# Reading the interface between a minibinder and an MmcQ/YjbR protein

The target is an MmcQ/YjbR family DNA-binding protein from Sphingosinicellaceae, and the binder is a helical miniprotein of 83 residues.

Target sequence: MTFDDLTPAALALPGVTLGTSYGTPALKVAGKLICRLREDGDLALKVEDGLREALLETQADVFHTTPHYDGYPMLLVRLDVADAEQVAGLVERAWGTLASAKLRKQRQA

Starting binder sequence: SEAERRVLALETEAARDRRQGKPVDVDRATAELRSIVAAAPREERPLVINFARDAAYILEKLGPGFRSPAERFDAFADEIARQ

The binder's helix 3 lies across the site, meeting the target's loop residue Y22, strand residues L33, R36 and R38, the acidic loop pair E39 and D40, and H68, Y69 and Y72. Helix 1 reaches the target stretch from T66 to D70, and helix 4 touches target Y22.

All structures and outcomes here come from computation, so they are predictions that no measurement has verified. Every swap is in the binder, and each mutant is built on and compared with the template, the best design so far.

## 1. F51H

For binding to the target, F51H is predicted to be harmful. In the template, F51 on helix 3 packs against target H68, while the mutant cannot be placed on the target with confidence. Histidine keeps a ring but is smaller and more polar, so this position probably prefers a large nonpolar side chain. F51 stays.

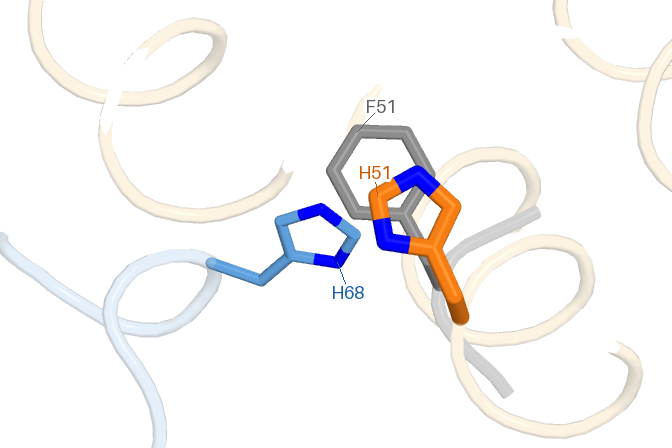
F51H beside target H68, with the old side chain in gray, the new one in orange and target residues in blue. Only one of the repeated predictions is pictured each time, with dashes for its possible hydrogen bonds; the text follows the consensus of the predictions, so the two can differ.

## 2. A56L, Y57M and I58N

Together, A56L, Y57M and I58N make the binder a worse predicted partner. These helix 3 positions cover a broad patch: A56 rests on target Y22, Y57 on target Y22, L33, Y72 and M74, and I58 on target H68 and Y69. The mutant has no reliable pose and is dropped. Added bulk, a lost ring or new polarity could each be responsible.

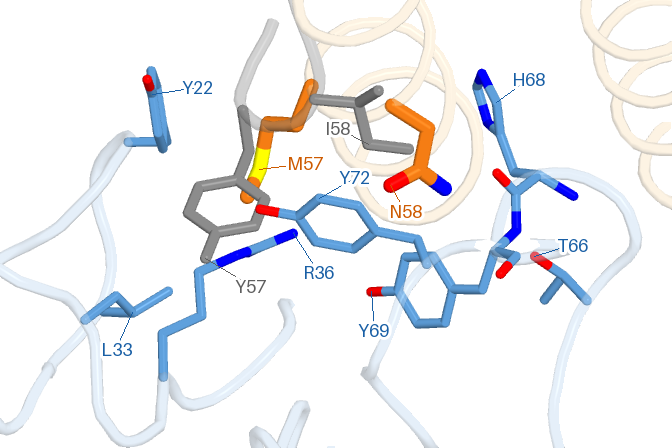
Y57M and I58N, overlaid on the template's pose, with target Y22, L33, H68, Y69 and Y72.

## 3. A55E

Once A55E is in the sequence, predicted affinity is higher. A55 on helix 3 only grazes target H68, whereas the longer glutamate hydrogen-bonds to it. Binder D54 and I58 stop packing on that histidine, but the new polar contact apparently outweighs the loss. This mutant becomes the template.

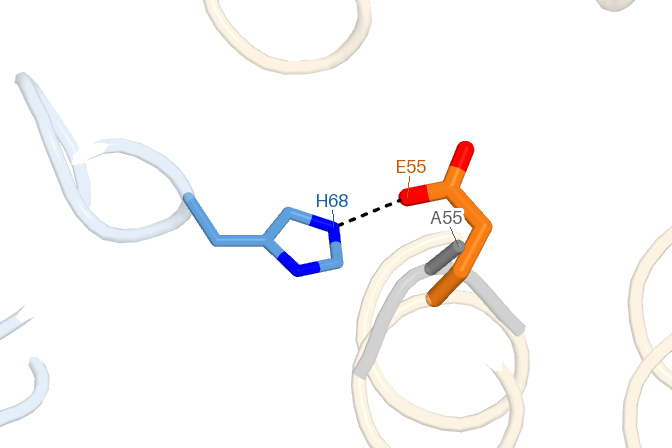
A55E beside target H68.

## 4. P46F and N50S

The pair P46F and N50S is expected to lower affinity. On helix 3, P46 has no lasting target contact, but N50 packs on target R38 and D40 and hydrogen-bonds to D40 and the E39 backbone. The mutant's placement is uncertain. Serine may be too short for those bonds, or replacing proline may disturb the helix. Neither swap is kept.

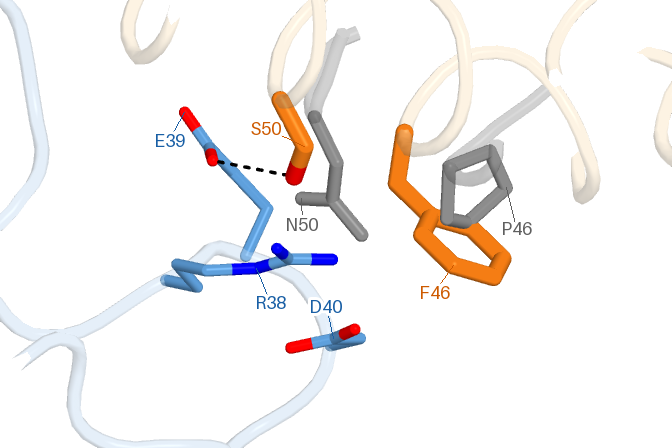
N50S and P46F with target R38, E39 and D40.

## 5. R19Q and R53Y

In terms of predicted binding, R19Q with R53Y is a long step backward. R19 on helix 1 only brushes target D70. R53 on helix 3 packs on target Y22, hydrogen-bonds to its backbone and forms a salt bridge with target E39. No dependable pose emerges. Tyrosine cannot make that salt bridge, so R53Y is the likelier cause, though it is not tested alone.

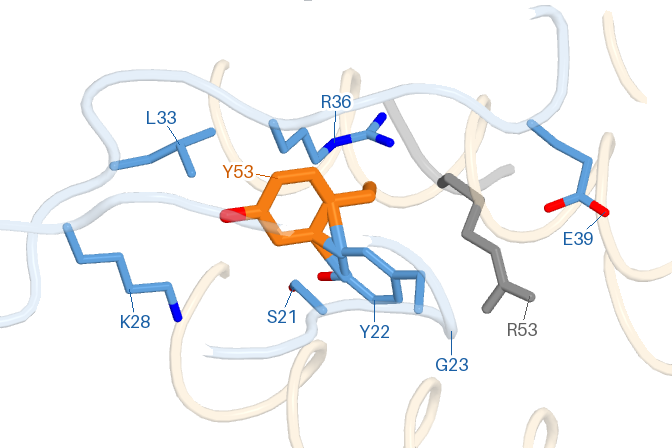
R53Y among target residues including Y22, R36 and E39.

## 6. E11N and D74Y

Following E11N and D74Y, the binder is predicted to hold the target much less tightly. E11 on helix 1 lies against target P67 and H68, and D74 on helix 4 against target Y22. The mutant settles into no clear arrangement. Asparagine shortens one side chain and tyrosine may crowd the other site, and both swaps remove a negative charge.

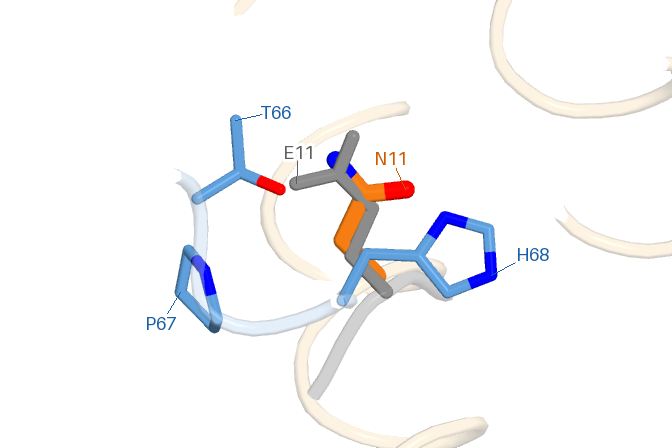
E11N with target T66, P67 and H68.

## 7. E11F, R18I and A56R

The combination of E11F, R18I and A56R is very harmful to modelled binding. Besides altering E11's contact with target P67 and H68, it replaces helix 1's R18, which hydrogen-bonds to the backbone of target H68 and D70. Isoleucine's side chain cannot do that, and arginine may be too large for A56's place against target Y22. Without a trustworthy pose, these remain possibilities.

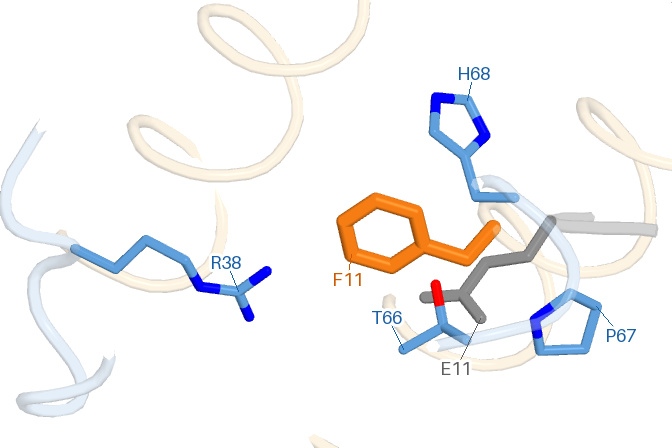
E11F with target R38, T66, P67 and H68.

## 8. E11S, F51Q and K61L

E11S, F51Q and K61L make the binder bind far worse in the prediction. E11 and F51 both pack on target H68, while K61 on helix 3 hardly reaches target Y72. The mutant's position is unresolved. Trimming two side chains that meet the same histidine is a plausible cause, consistent with F51H. The template is unchanged.

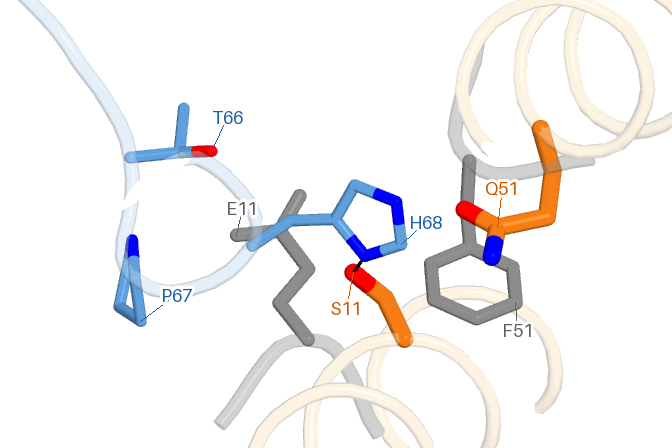
E11S and F51Q with target T66, P67 and H68.

## 9. E11A and A70F

With E11A and A70F in place, computed affinity is lower. Alanine removes most of the side chain that meets target P67 and H68, and phenylalanine adds bulk at a helix 4 position with no stable target contact. The model cannot dock this mutant convincingly, and the two effects cannot be separated.

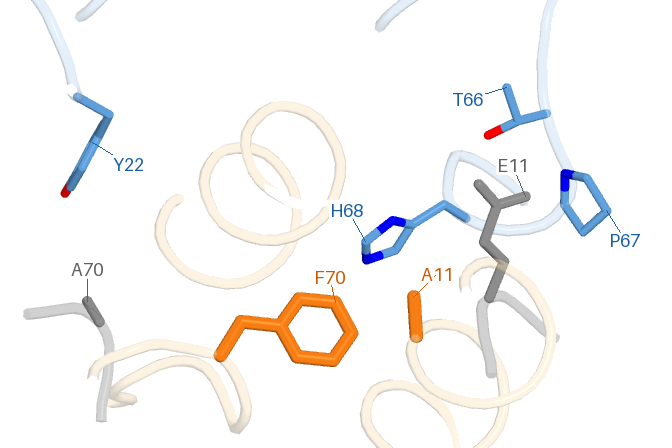
E11A and A70F, overlaid on the template's pose, with target Y22, T66, P67 and H68.

## 10. A15Q, R18F and A56I

A15Q, R18F and A56I are expected to lower affinity sharply. A15 on helix 1 sits against target H68, and A56 against target Y22, so larger residues may not fit. Phenylalanine also cannot reproduce R18's hydrogen bonds to the target backbone. No firm pose is available to distinguish these explanations, and the mutant is set aside.

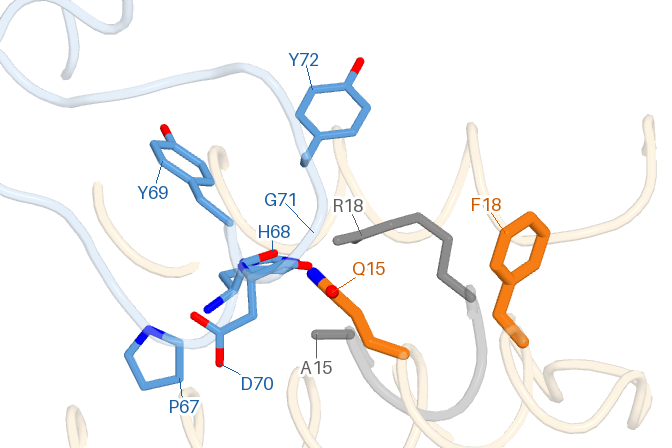
A15Q and R18F, overlaid on the template's pose, with target P67 through Y72.

## 11. I49M and F51L

For predicted binding, I49M with F51L is a large setback. On helix 3, I49 packs on target E39 and F51 on target H68. Both replacements are hydrophobic, yet the complex becomes uncertain. Side-chain shape seems to matter as well as nonpolar character, although I49M prevents a clean reading of F51L.

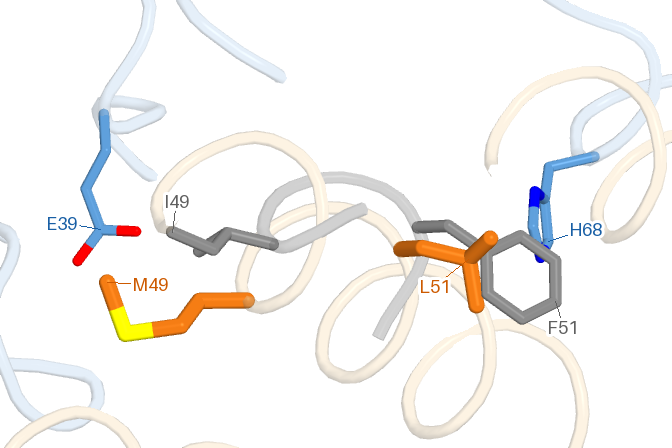
I49M and F51L with target E39 and H68.

## 12. K61G and L62K

Following K61G and L62K, the binder is predicted to bind much more tightly. K61 only skims target Y72, L62 makes no persistent target contact, and neither replacement on helix 3 makes one either.

The gains appear elsewhere. Binder E60 forms a salt bridge with target K28, and binder E11 hydrogen-bonds to target T66. Binder Y57 leaves target Y72 and M74 and picks up target R36. The swaps may let the helix seat differently, but neither can be credited alone. Both enter the template.

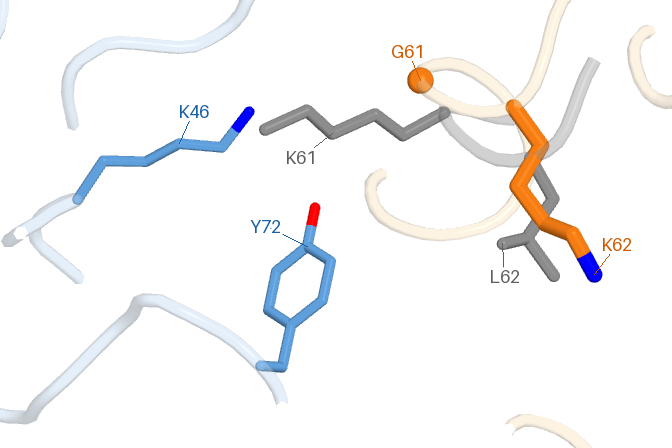
K61G and L62K with target K46 and Y72.

## 13. I58Q

I58Q is predicted to be very harmful to binding. I58 on helix 3 now packs on target Y72, and glutamine does too, so the contacts do not explain the drop. A branched, nonpolar side chain may suit this aromatic surface better than a flexible amide, which also fits the earlier mutant containing I58N. I58 stays.

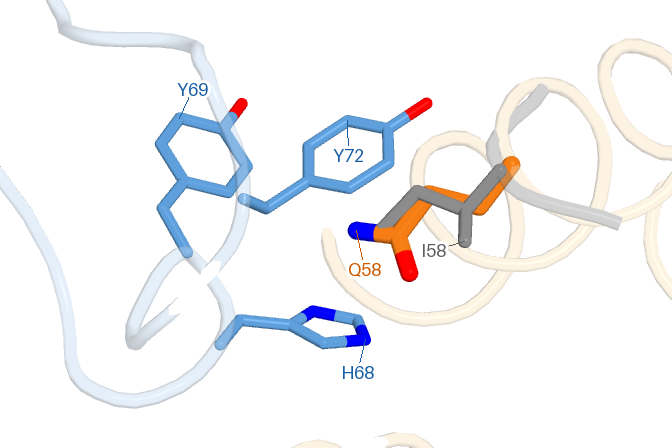
I58Q with target H68, Y69 and Y72.

## 14. E71D and D74G

E71D and D74G make the binder a better predicted partner. On helix 4, E71 has no regular target contact, but the shorter D71 hydrogen-bonds to target Y22. Glycine gives up most of D74's packing on that tyrosine.

Binder Y57 gains packing on target S21 and a hydrogen bond to the Y22 backbone, and binder I58 regains target Y69, while binder R53 stops packing on Y22. The pair seems to improve the fit around this loop, and both swaps are carried forward.

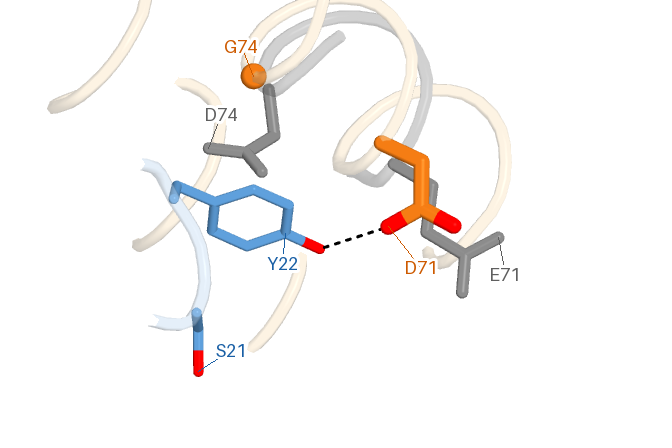
D74G and E71D with target S21 and Y22.

## 15. R53I and A70L

Once R53I and A70L are introduced, predicted affinity is far lower. R53 packs on target G23 and T24, bonds to the Y22 backbone and pairs with target E39. Isoleucine offers only packing, on target Y22 and R36. A70 now rests on target Y22, which leucine scarcely meets.

Binder A15, R18 and N50 each lose a contact too. As with R53Y, the missing arginine is a reasonable suspect, but a second swap again shares the blame.

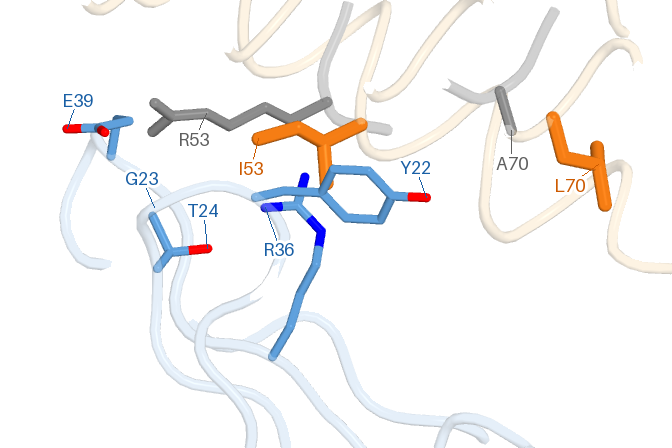
R53I and A70L with target Y22, G23, T24, R36 and E39.

## 16. E11K, A14W and R18L

These helix 1 swaps, E11K, A14W and R18L, are expected to reduce affinity greatly. K11 still packs on target H68 but loses E11's hydrogen bond to target T66 and its packing on P67. A14 only just reaches H68, and tryptophan finds no steady partner. L18 lacks R18's bonds to the target H68 and D70 backbone and merely grazes target Y72. Losing these polar anchors probably loosens the helix.

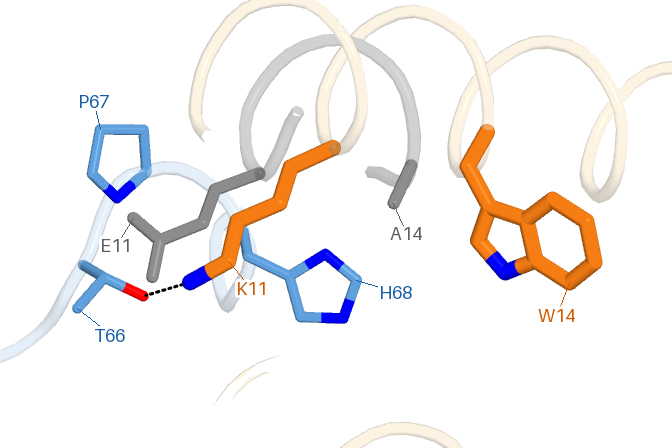
E11K and A14W with target T66, P67 and H68.

## 17. E4K, A29K and N50D

In terms of predicted binding, E4K, A29K and N50D improve on the template. Positions 4 (helix 1) and 29 (helix 2) have no steady target contact before or after. D50 keeps asparagine's size and adds a salt bridge with target R38. It hydrogen-bonds to the backbone of target E39 and D40, though it sits close to D40's like charge.

Binder E11 gains contacts with target T66 and H68, and binder P46 with target E39. Binder I58 lets go of target Y69, and binder A70 of target Y22. The salt bridge is an attractive explanation, but the lysines may contribute. All three swaps join the template.

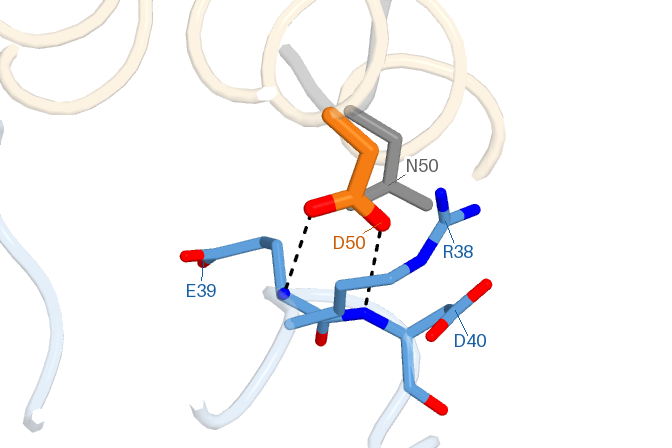
N50D with target R38, E39 and D40.

## 18. T12I, E55R and G74P

Following T12I, E55R and G74P, modelled binding is much weaker. T12 on helix 1 and G74 lie at the margins of target P67 and Y22 respectively, while E55 packs on target H68. The mutant has no credible pose and is discarded. Arginine reverses a charge near the target's basic patch, and proline may distort helix 4.

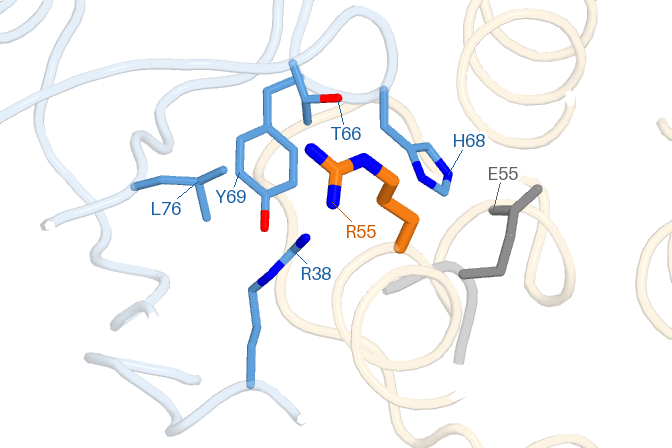
E55R, overlaid on the template's pose, with target R38, T66, H68, Y69 and L76.

## The resulting binder

The best design overall is mutant 17, which carries E4K, A29K, N50D, A55E, K61G, L62K, E71D and D74G. It is predicted to bind far better than the starting binder, with a confidently modelled interface.

Final binder sequence: SEAKRRVLALETEAARDRRQGKPVDVDRKTAELRSIVAAAPREERPLVIDFARDEAYILEGKGPGFRSPADRFGAFADEIARQ

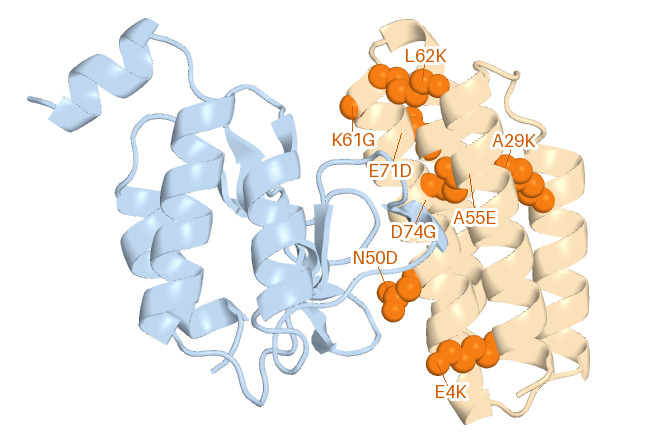
The whole final complex, with the target in pale blue, the binder in pale orange and side chains that differ from the start as orange spheres.

## What this target wants from a binder

The predictions favor a helix 3 with complementary charges: D50 and D54 against target R38, D54 also against target R36, R53 against target E39, and E60 against target K28. Between these, they favor phenylalanine at 51 and glutamate at 55 beside target H68, isoleucine at 58 on target Y72, and tyrosine at 57 spanning target S21, Y22, A26, L33 and R36.

On helix 1, they favor E11 and R18, whose long polar side chains hydrogen-bond along the target stretch from T66 to D70. On helix 4, R67 and D71 hydrogen-bond to target Y22. Small residues appear to suit binder positions 15, 56 and 74, and G61 with K62 is favored as a pair.

The clearest swaps to avoid are F51H and I58Q, each unfavorable alone. Replacing E11, R18 or R53, enlarging A15, A56 or A70, and putting arginine at 55 are also disfavored, though that evidence comes only from mutants with several swaps.